# Substitutions in a minibinder against a bacterial PilZ domain

The target was a PilZ domain-containing protein from bacteria.

Target sequence: MVQGFEKRTCHRFEIPDASLQYKTIGFFRAQKYQNTVRLYNISKGGLSFACDKELRKGKTIILKLFVPHDEPIELLGKVCWQKDSSDGYSLATGVAYLPFGKGTNMNPPDTLDRLRELDKKYVKER

Starting binder sequence: NKREERIEMSYKITSSLVLIEGKKFIEEAIEKGASDKEVIAKANIVIKQLEKVYKEYLEAMAQ

Modelled complex:
Amino acid sequence: MVQGFEKRTCHRFEIPDASLQYKTIGFFRAQKYQNTVRLYNISKGGLSFACDKELRKGKTIILKLFVPHDEPIELLGKVCWQKDSSDGYSLATGVAYLPFGKGTNMNPPDTLDRLRELDKKYVKER
Amino acid sequence: NKREERIEMSYKITSSLVLIEGKKFIEEAIEKGASDKEVIAKANIVIKQLEKVYKEYLEAMAQ
Repeated sequence: MVQGFEKRTCHRFEIPDASLQYKTIGFFRAQKYQNTVRLYNISKGGLSFACDKELRKGKTIILKLFVPHDEPIELLGKVCWQKDSSDGYSLATGVAYLPFGKGTNMNPPDTLDRLRELDKKYVKER
Repeated sequence: NKREERIEMSYKITSSLVLIEGKKFIEEAIEKGASDKEVIAKANIVIKQLEKVYKEYLEAMAQ
């Protein structure tokens, strides 16, 4: 699987008016998308946000990114870290995307193309 | 066509979530000394979740 070209060089960017929902799985409860408190930043390799739920490091979740004037983007991601946010009630959360490819347990390759387009549009070089 | 592609992508992603976390759910039970019967019961719960995801996929494609 081709992963390395996005490693170490991914720029972080913000998308004005974008929002994020996420979905976890519980084997004893309904699986519904949940709102994030705030979307911080996005890259071609992952994103960060604040939420009101504890998410264990290593947990796999679905991210649904709502981009203005575009279709939502769904991504498999793995929780890398979570820490208390400065607001005193939410948890800042970092997520890395699972690999992109045609195999099982992978993000569709077209999704990486969409992230590349967002990167081009919103990453400003100084 | 784009609608069908989105529904197929969502199915792939959601079923992957169930498989990945379902495997952990079963493995954690084994690590805690669950009996074979308990392990099979947890596997059946994962299977039921996959069936639900597939049913939702079929319903979405039929609309």

The structures and binding effects that follow are model predictions, and experiments might tell a different story.

## The glycine-rich loop, the F27 patch and the strands between

We began with K12R, in the binder's first helix, and the modelled interaction was about as strong as before. The lysine had only grazed a glycine-rich loop of the target, at G101, K102, G103 and M106. Arginine hydrogen-bonded to the backbone of G101, G103 and M106 and rested against P108. Its guanidinium group suits exposed backbone carbonyls, but water competes for those same groups, which may be why the new bonds brought no clear gain. We stayed with the starting design.

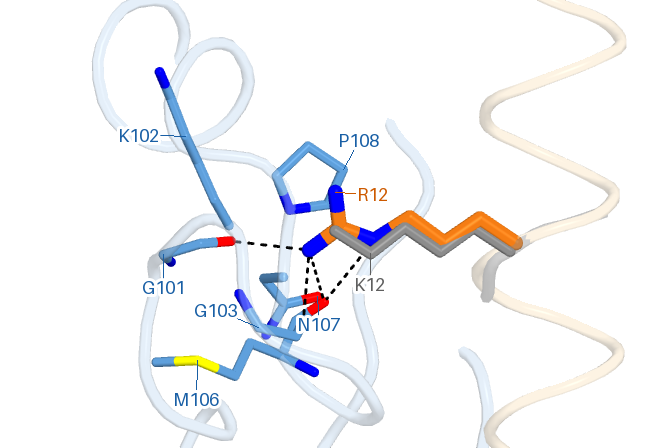
K12R beside target residues G101, G103, M106 and P108, with the old side chain in gray, the new one in orange and the target's residues in blue. Only one of the repeated predictions is pictured each time, with dashes for its possible hydrogen bonds; the description keeps to bonds found in a majority of the models.

Q49H, in the binder's second helix, was predicted to improve binding. Glutamine had lain against the target's F27, and histidine did the same. A flat imidazole ring may make a better partner for phenylalanine than a flexible, polar amide, although the contacts alone did not explain the gain. Elsewhere, the binder's I13 actually lost touch with target residues E74 and P108. This mutant became the current lead.

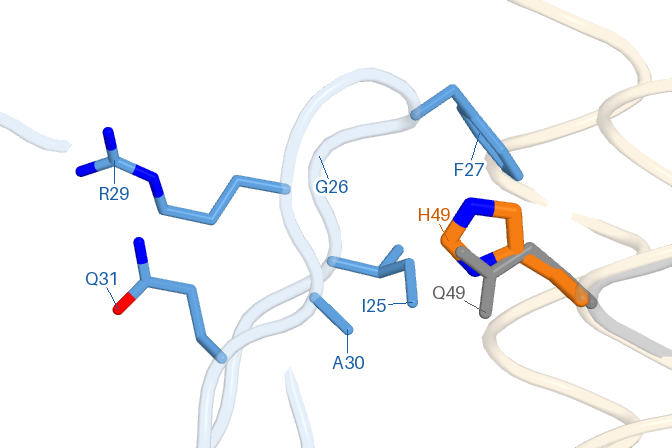
Q49H with target residues I25, G26, F27 and Q31.

With L17D, back in helix 1, the design was far less likely to bind, by the model. The leucine had been nestled among the target's I25, T60, I61 and I62, a largely nonpolar surface. With aspartate there, the model could not place the binder reliably, so we had no new contacts to examine. A plausible reason is that a carboxylate would have to shed its water on this surface and get little in return. We kept the leucine.

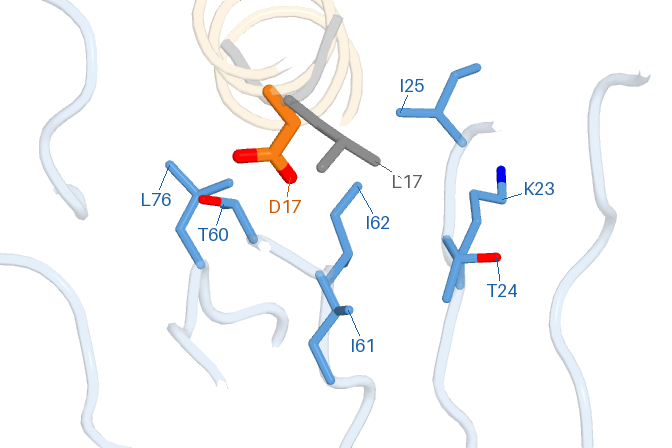
L17D, laid onto the earlier design's pose, with target residues I25, T60, I61 and I62.

K12R then came up again, now alongside H49, and it ranked level with the current lead. Where lysine skimmed the target's loop, arginine once more bonded to the backbone of G101, G103 and M106 and leaned on P108. The binder's I13 also regained its contact with P108. In both backgrounds, then, a better-connected side chain left predicted binding where it was, and the substitution was not carried forward.

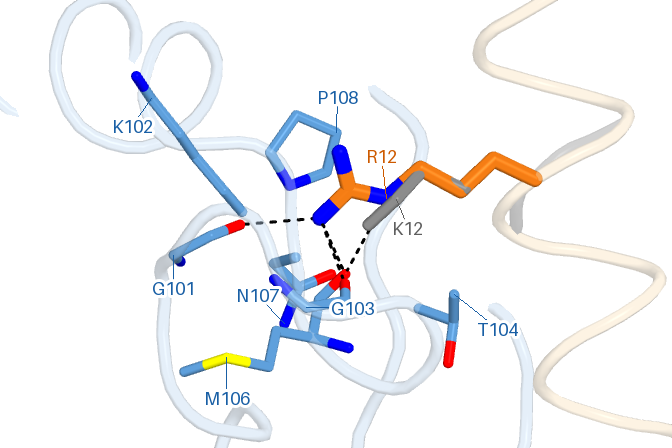
K12R in the H49 background, with target residues G101, G103, M106 and P108.

S16A, one turn further along helix 1, was expected to leave affinity essentially unchanged. In the current lead, the serine sat against the target's L76. Alanine kept that contact and added one with N105, while the binder's I13 again reached E74 and P108. The serine hydroxyl therefore seemed dispensable, and either small side chain fitted the space. Serine stayed.

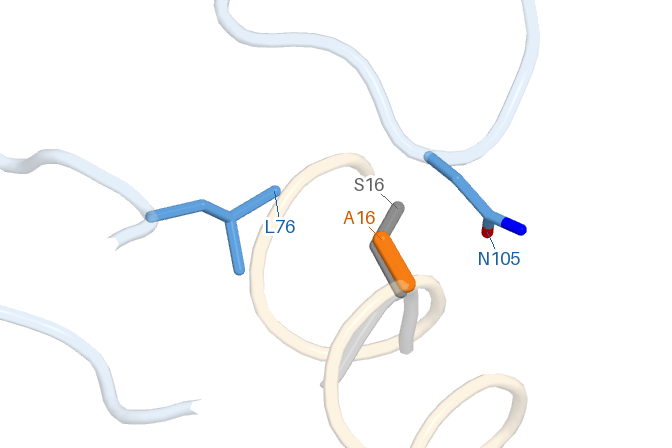
S16A with target residues L76 and N105.

For H49V, the model saw no real difference in binding. Valine took over the histidine's contact with the target's F27. The binder's I13 picked up E74 and P108, and its S16 slipped off L76. This told us something about position 49: an aromatic ring was apparently unnecessary, since a small hydrocarbon side chain could cover F27 about as well. The current lead kept its histidine.

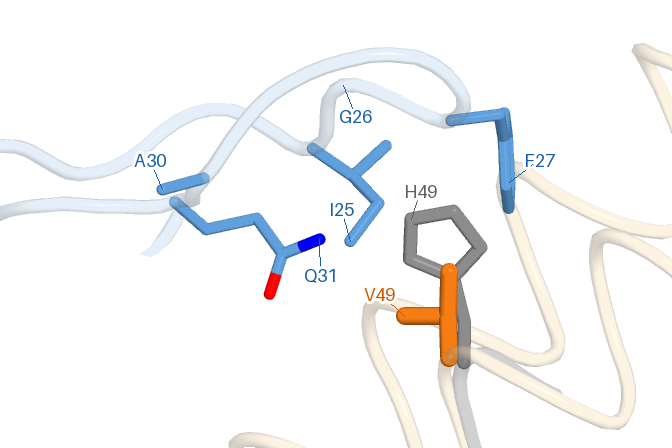
H49V with target residues I25, G26 and F27.

K12W neither raised nor lowered the ranking appreciably. In place of the lysine's glancing contacts, tryptophan spread across the target's G103, T104 and P108 and hydrogen-bonded to the backbone of M106. The binder's I13 also touched E74. With lysine, arginine and tryptophan all faring alike, position 12 looked like a tolerant site at the rim, where covering more of the loop earned little. We left it as lysine.

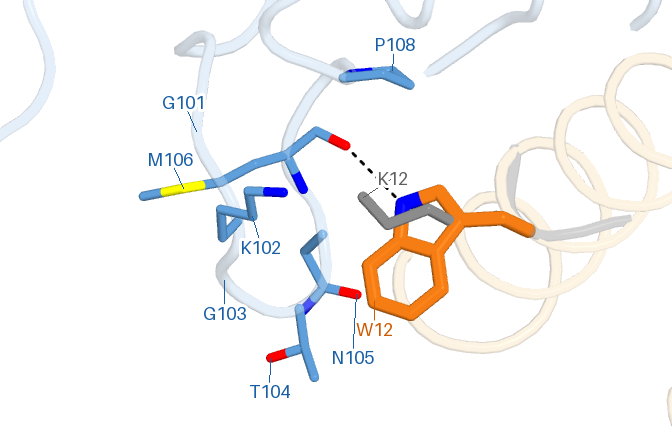
K12W with target residues G103, T104, M106 and P108.

## The middle of helix 1, facing I25 and T60

E21D was expected to reduce affinity sharply. The binder's glutamate had formed a salt bridge with the target's K59, hydrogen-bonded to both the backbone and the side chain of T60, and lain against I25, F27 and T60. The aspartate mutant had no trustworthy binding pose. Notice that the charge was the same, and the side chain was just one methylene shorter. The likely lesson was reach: hydrogen bonds demand close geometry, and aspartate probably could not deliver its carboxylate to the right spot. Glutamate was retained.

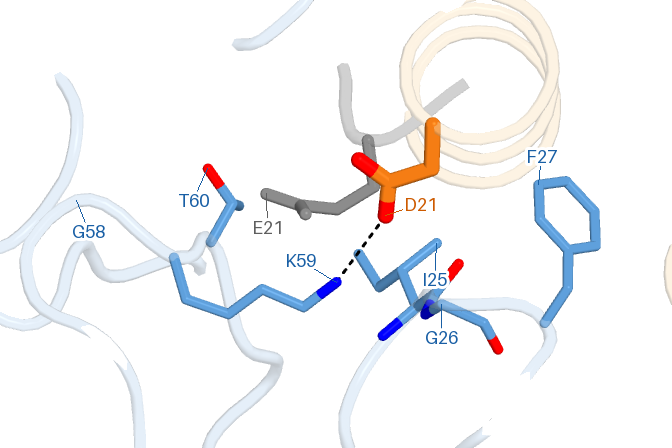
E21D with target residues I25, F27, K59 and T60.

Next door, G22E made the modelled interaction weaker. The glycine had been only just in contact with the target's F27, whereas glutamate pressed against I25 and F28. The binder's E21 and H49 both lost their contacts with F27, and its S16 left L76, although I13 gained E74 and P108. Glycine is usually a poor helix former, but here it may have left room for the target's aromatic loop to settle. A longer, charged side chain appeared to disturb that fit, and we set the mutant aside.

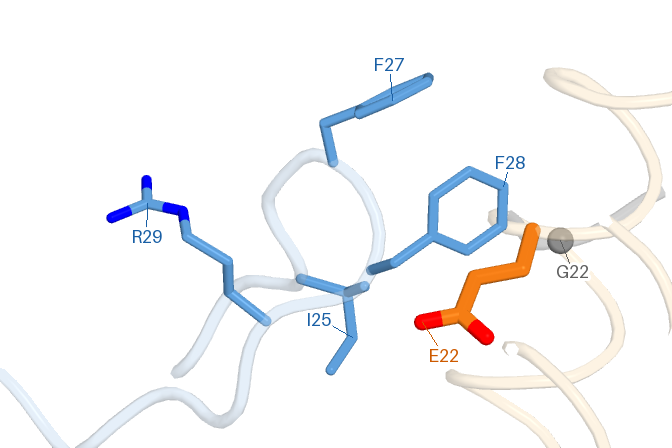
G22E with target residues I25, F27 and F28.

L17I was predicted to impair binding severely. Yet isoleucine touched the same target residues as leucine had: I25, T60, I61 and I62. Around it, the binder's E21 lost I25 and S16 lost L76, while I13 gained E74. These modest shifts did not readily account for so large a drop. One possibility is that isoleucine, which branches right next to the backbone, put rigid bulk where the helix needed to lie close to the target. The current lead was unchanged.

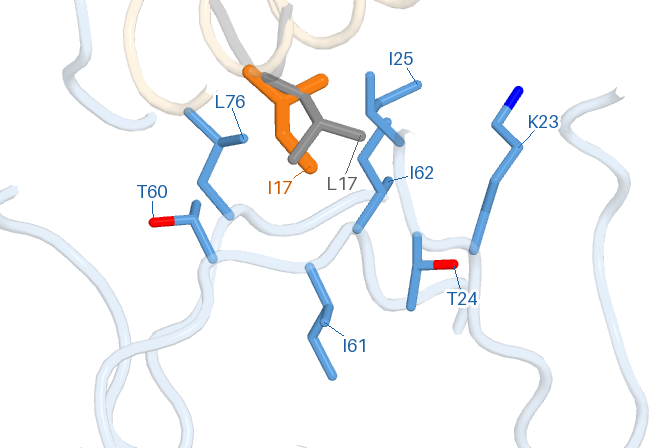
L17I with target residues I25, T60, I61 and I62.

L17A, at the same position, was expected to enhance affinity. Alanine gave up the leucine's contacts with the target's T60 and I61, keeping I25 and I62. Meanwhile the binder's I13 gained E74 and L75, and its K12 formed a hydrogen bond to the backbone of G101. There were losses too: S16 came off L76, I20 came off T60, and the binder's E28 no longer made its salt bridge with the target's R56.

Why might a smaller residue help? Taken together with isoleucine, the result suggested a tight space, where a methyl group let the helix seat more comfortably while keeping the surface nonpolar. Alanine also favors helix formation. This mutant, carrying A17 and H49, became the current lead.

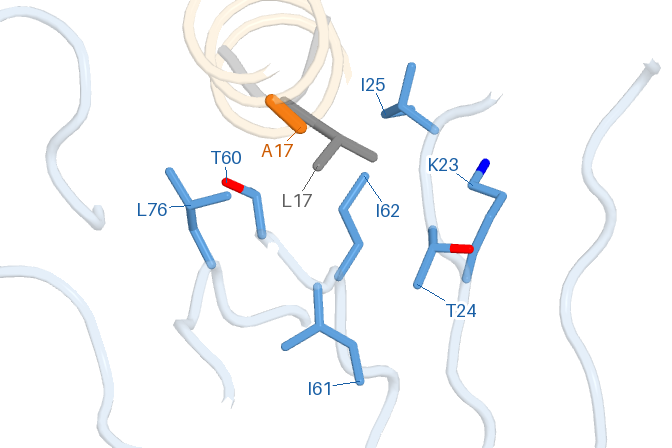
L17A with target residues I25, T60, I61 and I62.

## Around the two helices

E51D, in helix 2, had no appreciable effect on predicted binding. Neither the glutamate nor the aspartate made a lasting contact with the target. This was the same shortening that had been so costly at position 21, but here the carboxylate had no target partner to reach. We did not adopt it.

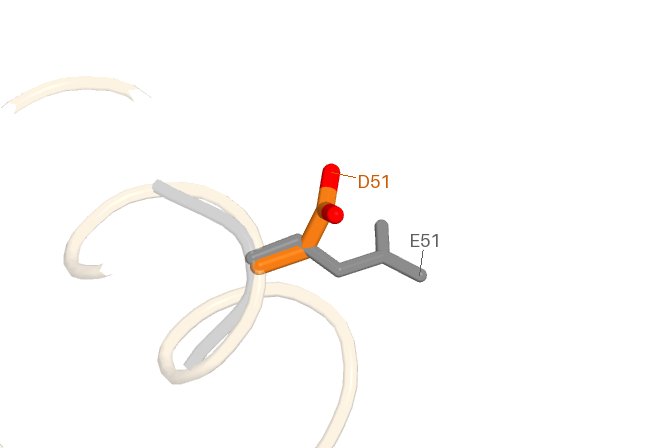
E51D, with no target residue close enough to be drawn.

The E8K mutant, altered near the start of helix 1, was about as likely to bind as the current lead, by the model. The substitution reversed a charge, but both side chains stayed clear of any persistent contact with the target. That suggested the charge at this position mattered little to the interface, and glutamate remained.

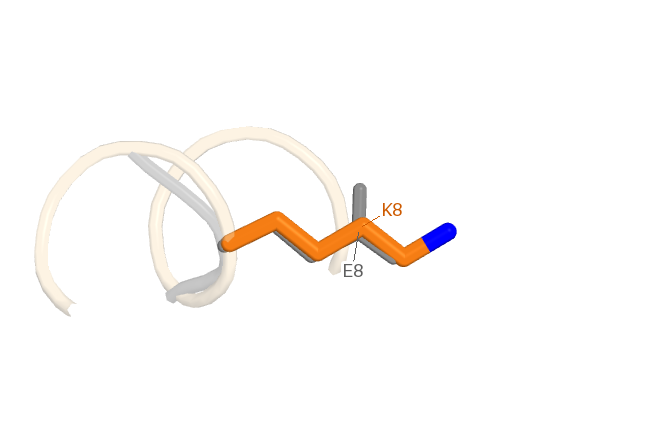
E8K, which has no target residue near enough to show.

With A17E, the modelled interaction became much weaker. Alanine had fitted against the target's I25 and I62, while the glutamate mutant could not be positioned with confidence. Both acidic residues tried here had now had that effect, so the extra reach of glutamate offered no rescue. It presumably brought bulk and charge together into a cramped, nonpolar site. We held on to alanine.

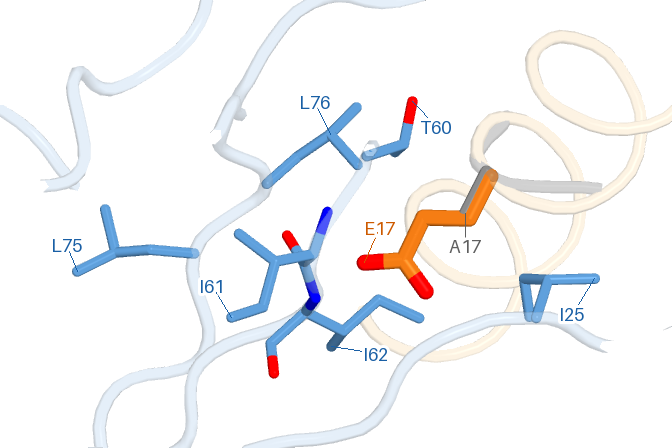
A17E, laid onto the earlier design's pose, with target residues I25, T60, I62 and L76.

H49L ranked on a par with the current lead. Leucine, like histidine, lay against the target's F27. The binder's S16 and I20 recovered their contacts with L76 and T60, respectively, while its V18 lost F27 and its I45 lost F28. As with valine, an aliphatic side chain seemed an adequate partner for the phenylalanine, with no advantage over histidine, which stayed.

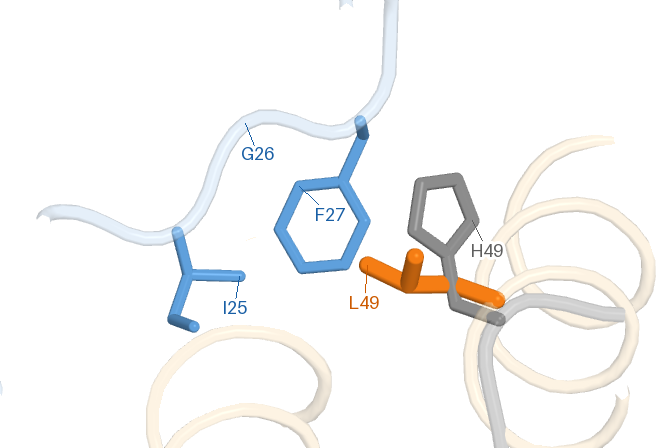
H49L with target residues I25, G26 and F27.

S10T, in helix 1, was predicted to bind much as before. Serine had hydrogen-bonded to the target's E74, and threonine preserved that bond while adding some packing against the same residue. Elsewhere, the binder's I13 lost L75, T14 lost I62, and I45 lost F28. Either hydroxyl could evidently serve the target's glutamate, and the extra methyl brought no net benefit. We kept serine.

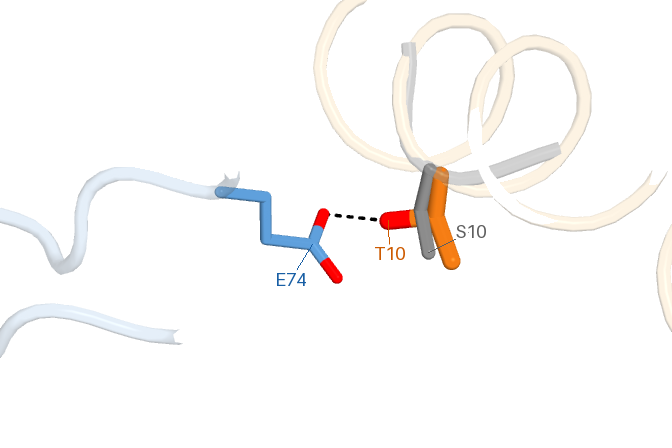
S10T with target residue E74.

I20P ranked far lower than the current lead. Isoleucine had rested on the target's N105, whereas proline touched T60. The binder's K12 lost its hydrogen bond to the G101 backbone, I13 lost L75, and I45 lost F28. Proline lacks the amide hydrogen that a helix needs and tends to kink it. Placed directly before E21, it probably strained the helix that carried most of the interface, so this result said more about the backbone than about a need for isoleucine. The substitution was dropped.

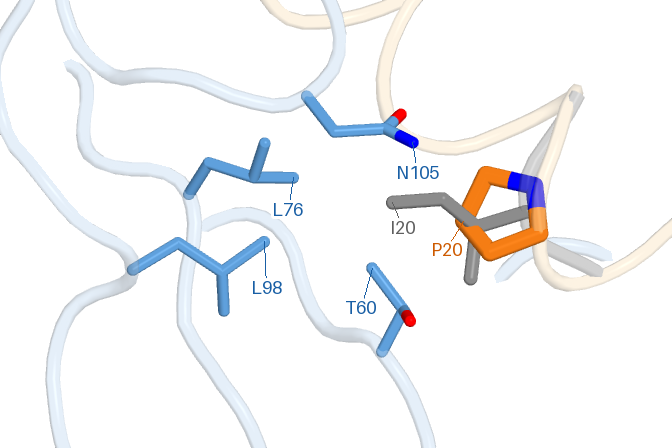
I20P with target residues T60, L76, L98 and N105.

## The interface as a whole

The best design overall combined Q49H and L17A. It ranked far higher than the starting binder, and the model was confident in its interface.

Final binder sequence: NKREERIEMSYKITSSAVLIEGKKFIEEAIEKGASDKEVIAKANIVIKHLEKVYKEYLEAMAQ

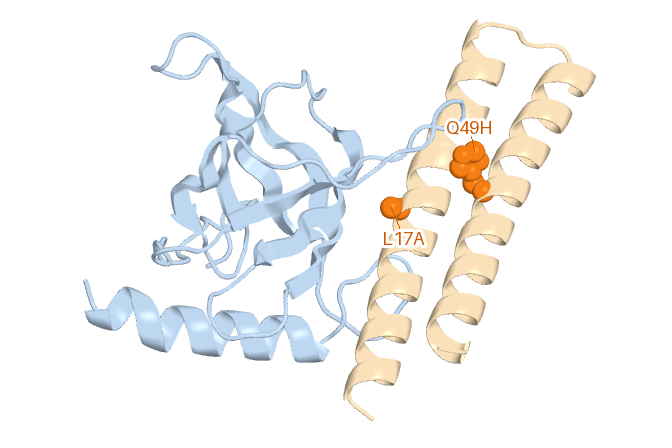
The whole final complex, with the target in pale blue, the binder in pale orange and the side chains that differ from the start as orange spheres.

So what did this target want? The predictions favored an unbroken first helix with a closely fitted middle. At binder position 21, they favored glutamate, long enough to pair with the target's K59 and hydrogen-bond to T60. At position 17, facing the target's I25 and I62, they favored small, nonpolar alanine over leucine, and leucine by a wide margin over isoleucine. At position 22, they preferred glycine to glutamate.

Nonpolar contacts flanked that center. The binder's I13 lay across the target's I62, E74, L75, L76 and P108, and its V18, F25, I45 and V46 gathered around F27, though none of these was tested by substitution. Position 49 completed the F27 patch, where histidine ranked above glutamine, and valine or leucine did about as well as histidine. The model allowed more freedom toward the edges: serine or threonine at 10, serine or alanine at 16, lysine, arginine or tryptophan at 12, and the changes tried at 8 and 51, away from the target.

The things to avoid, according to the predictions, were an acidic residue or isoleucine at 17, a shortened acid at 21, glutamate at 22 and proline at 20. They favored a good fit at the center of the interface over extra contacts at its rim.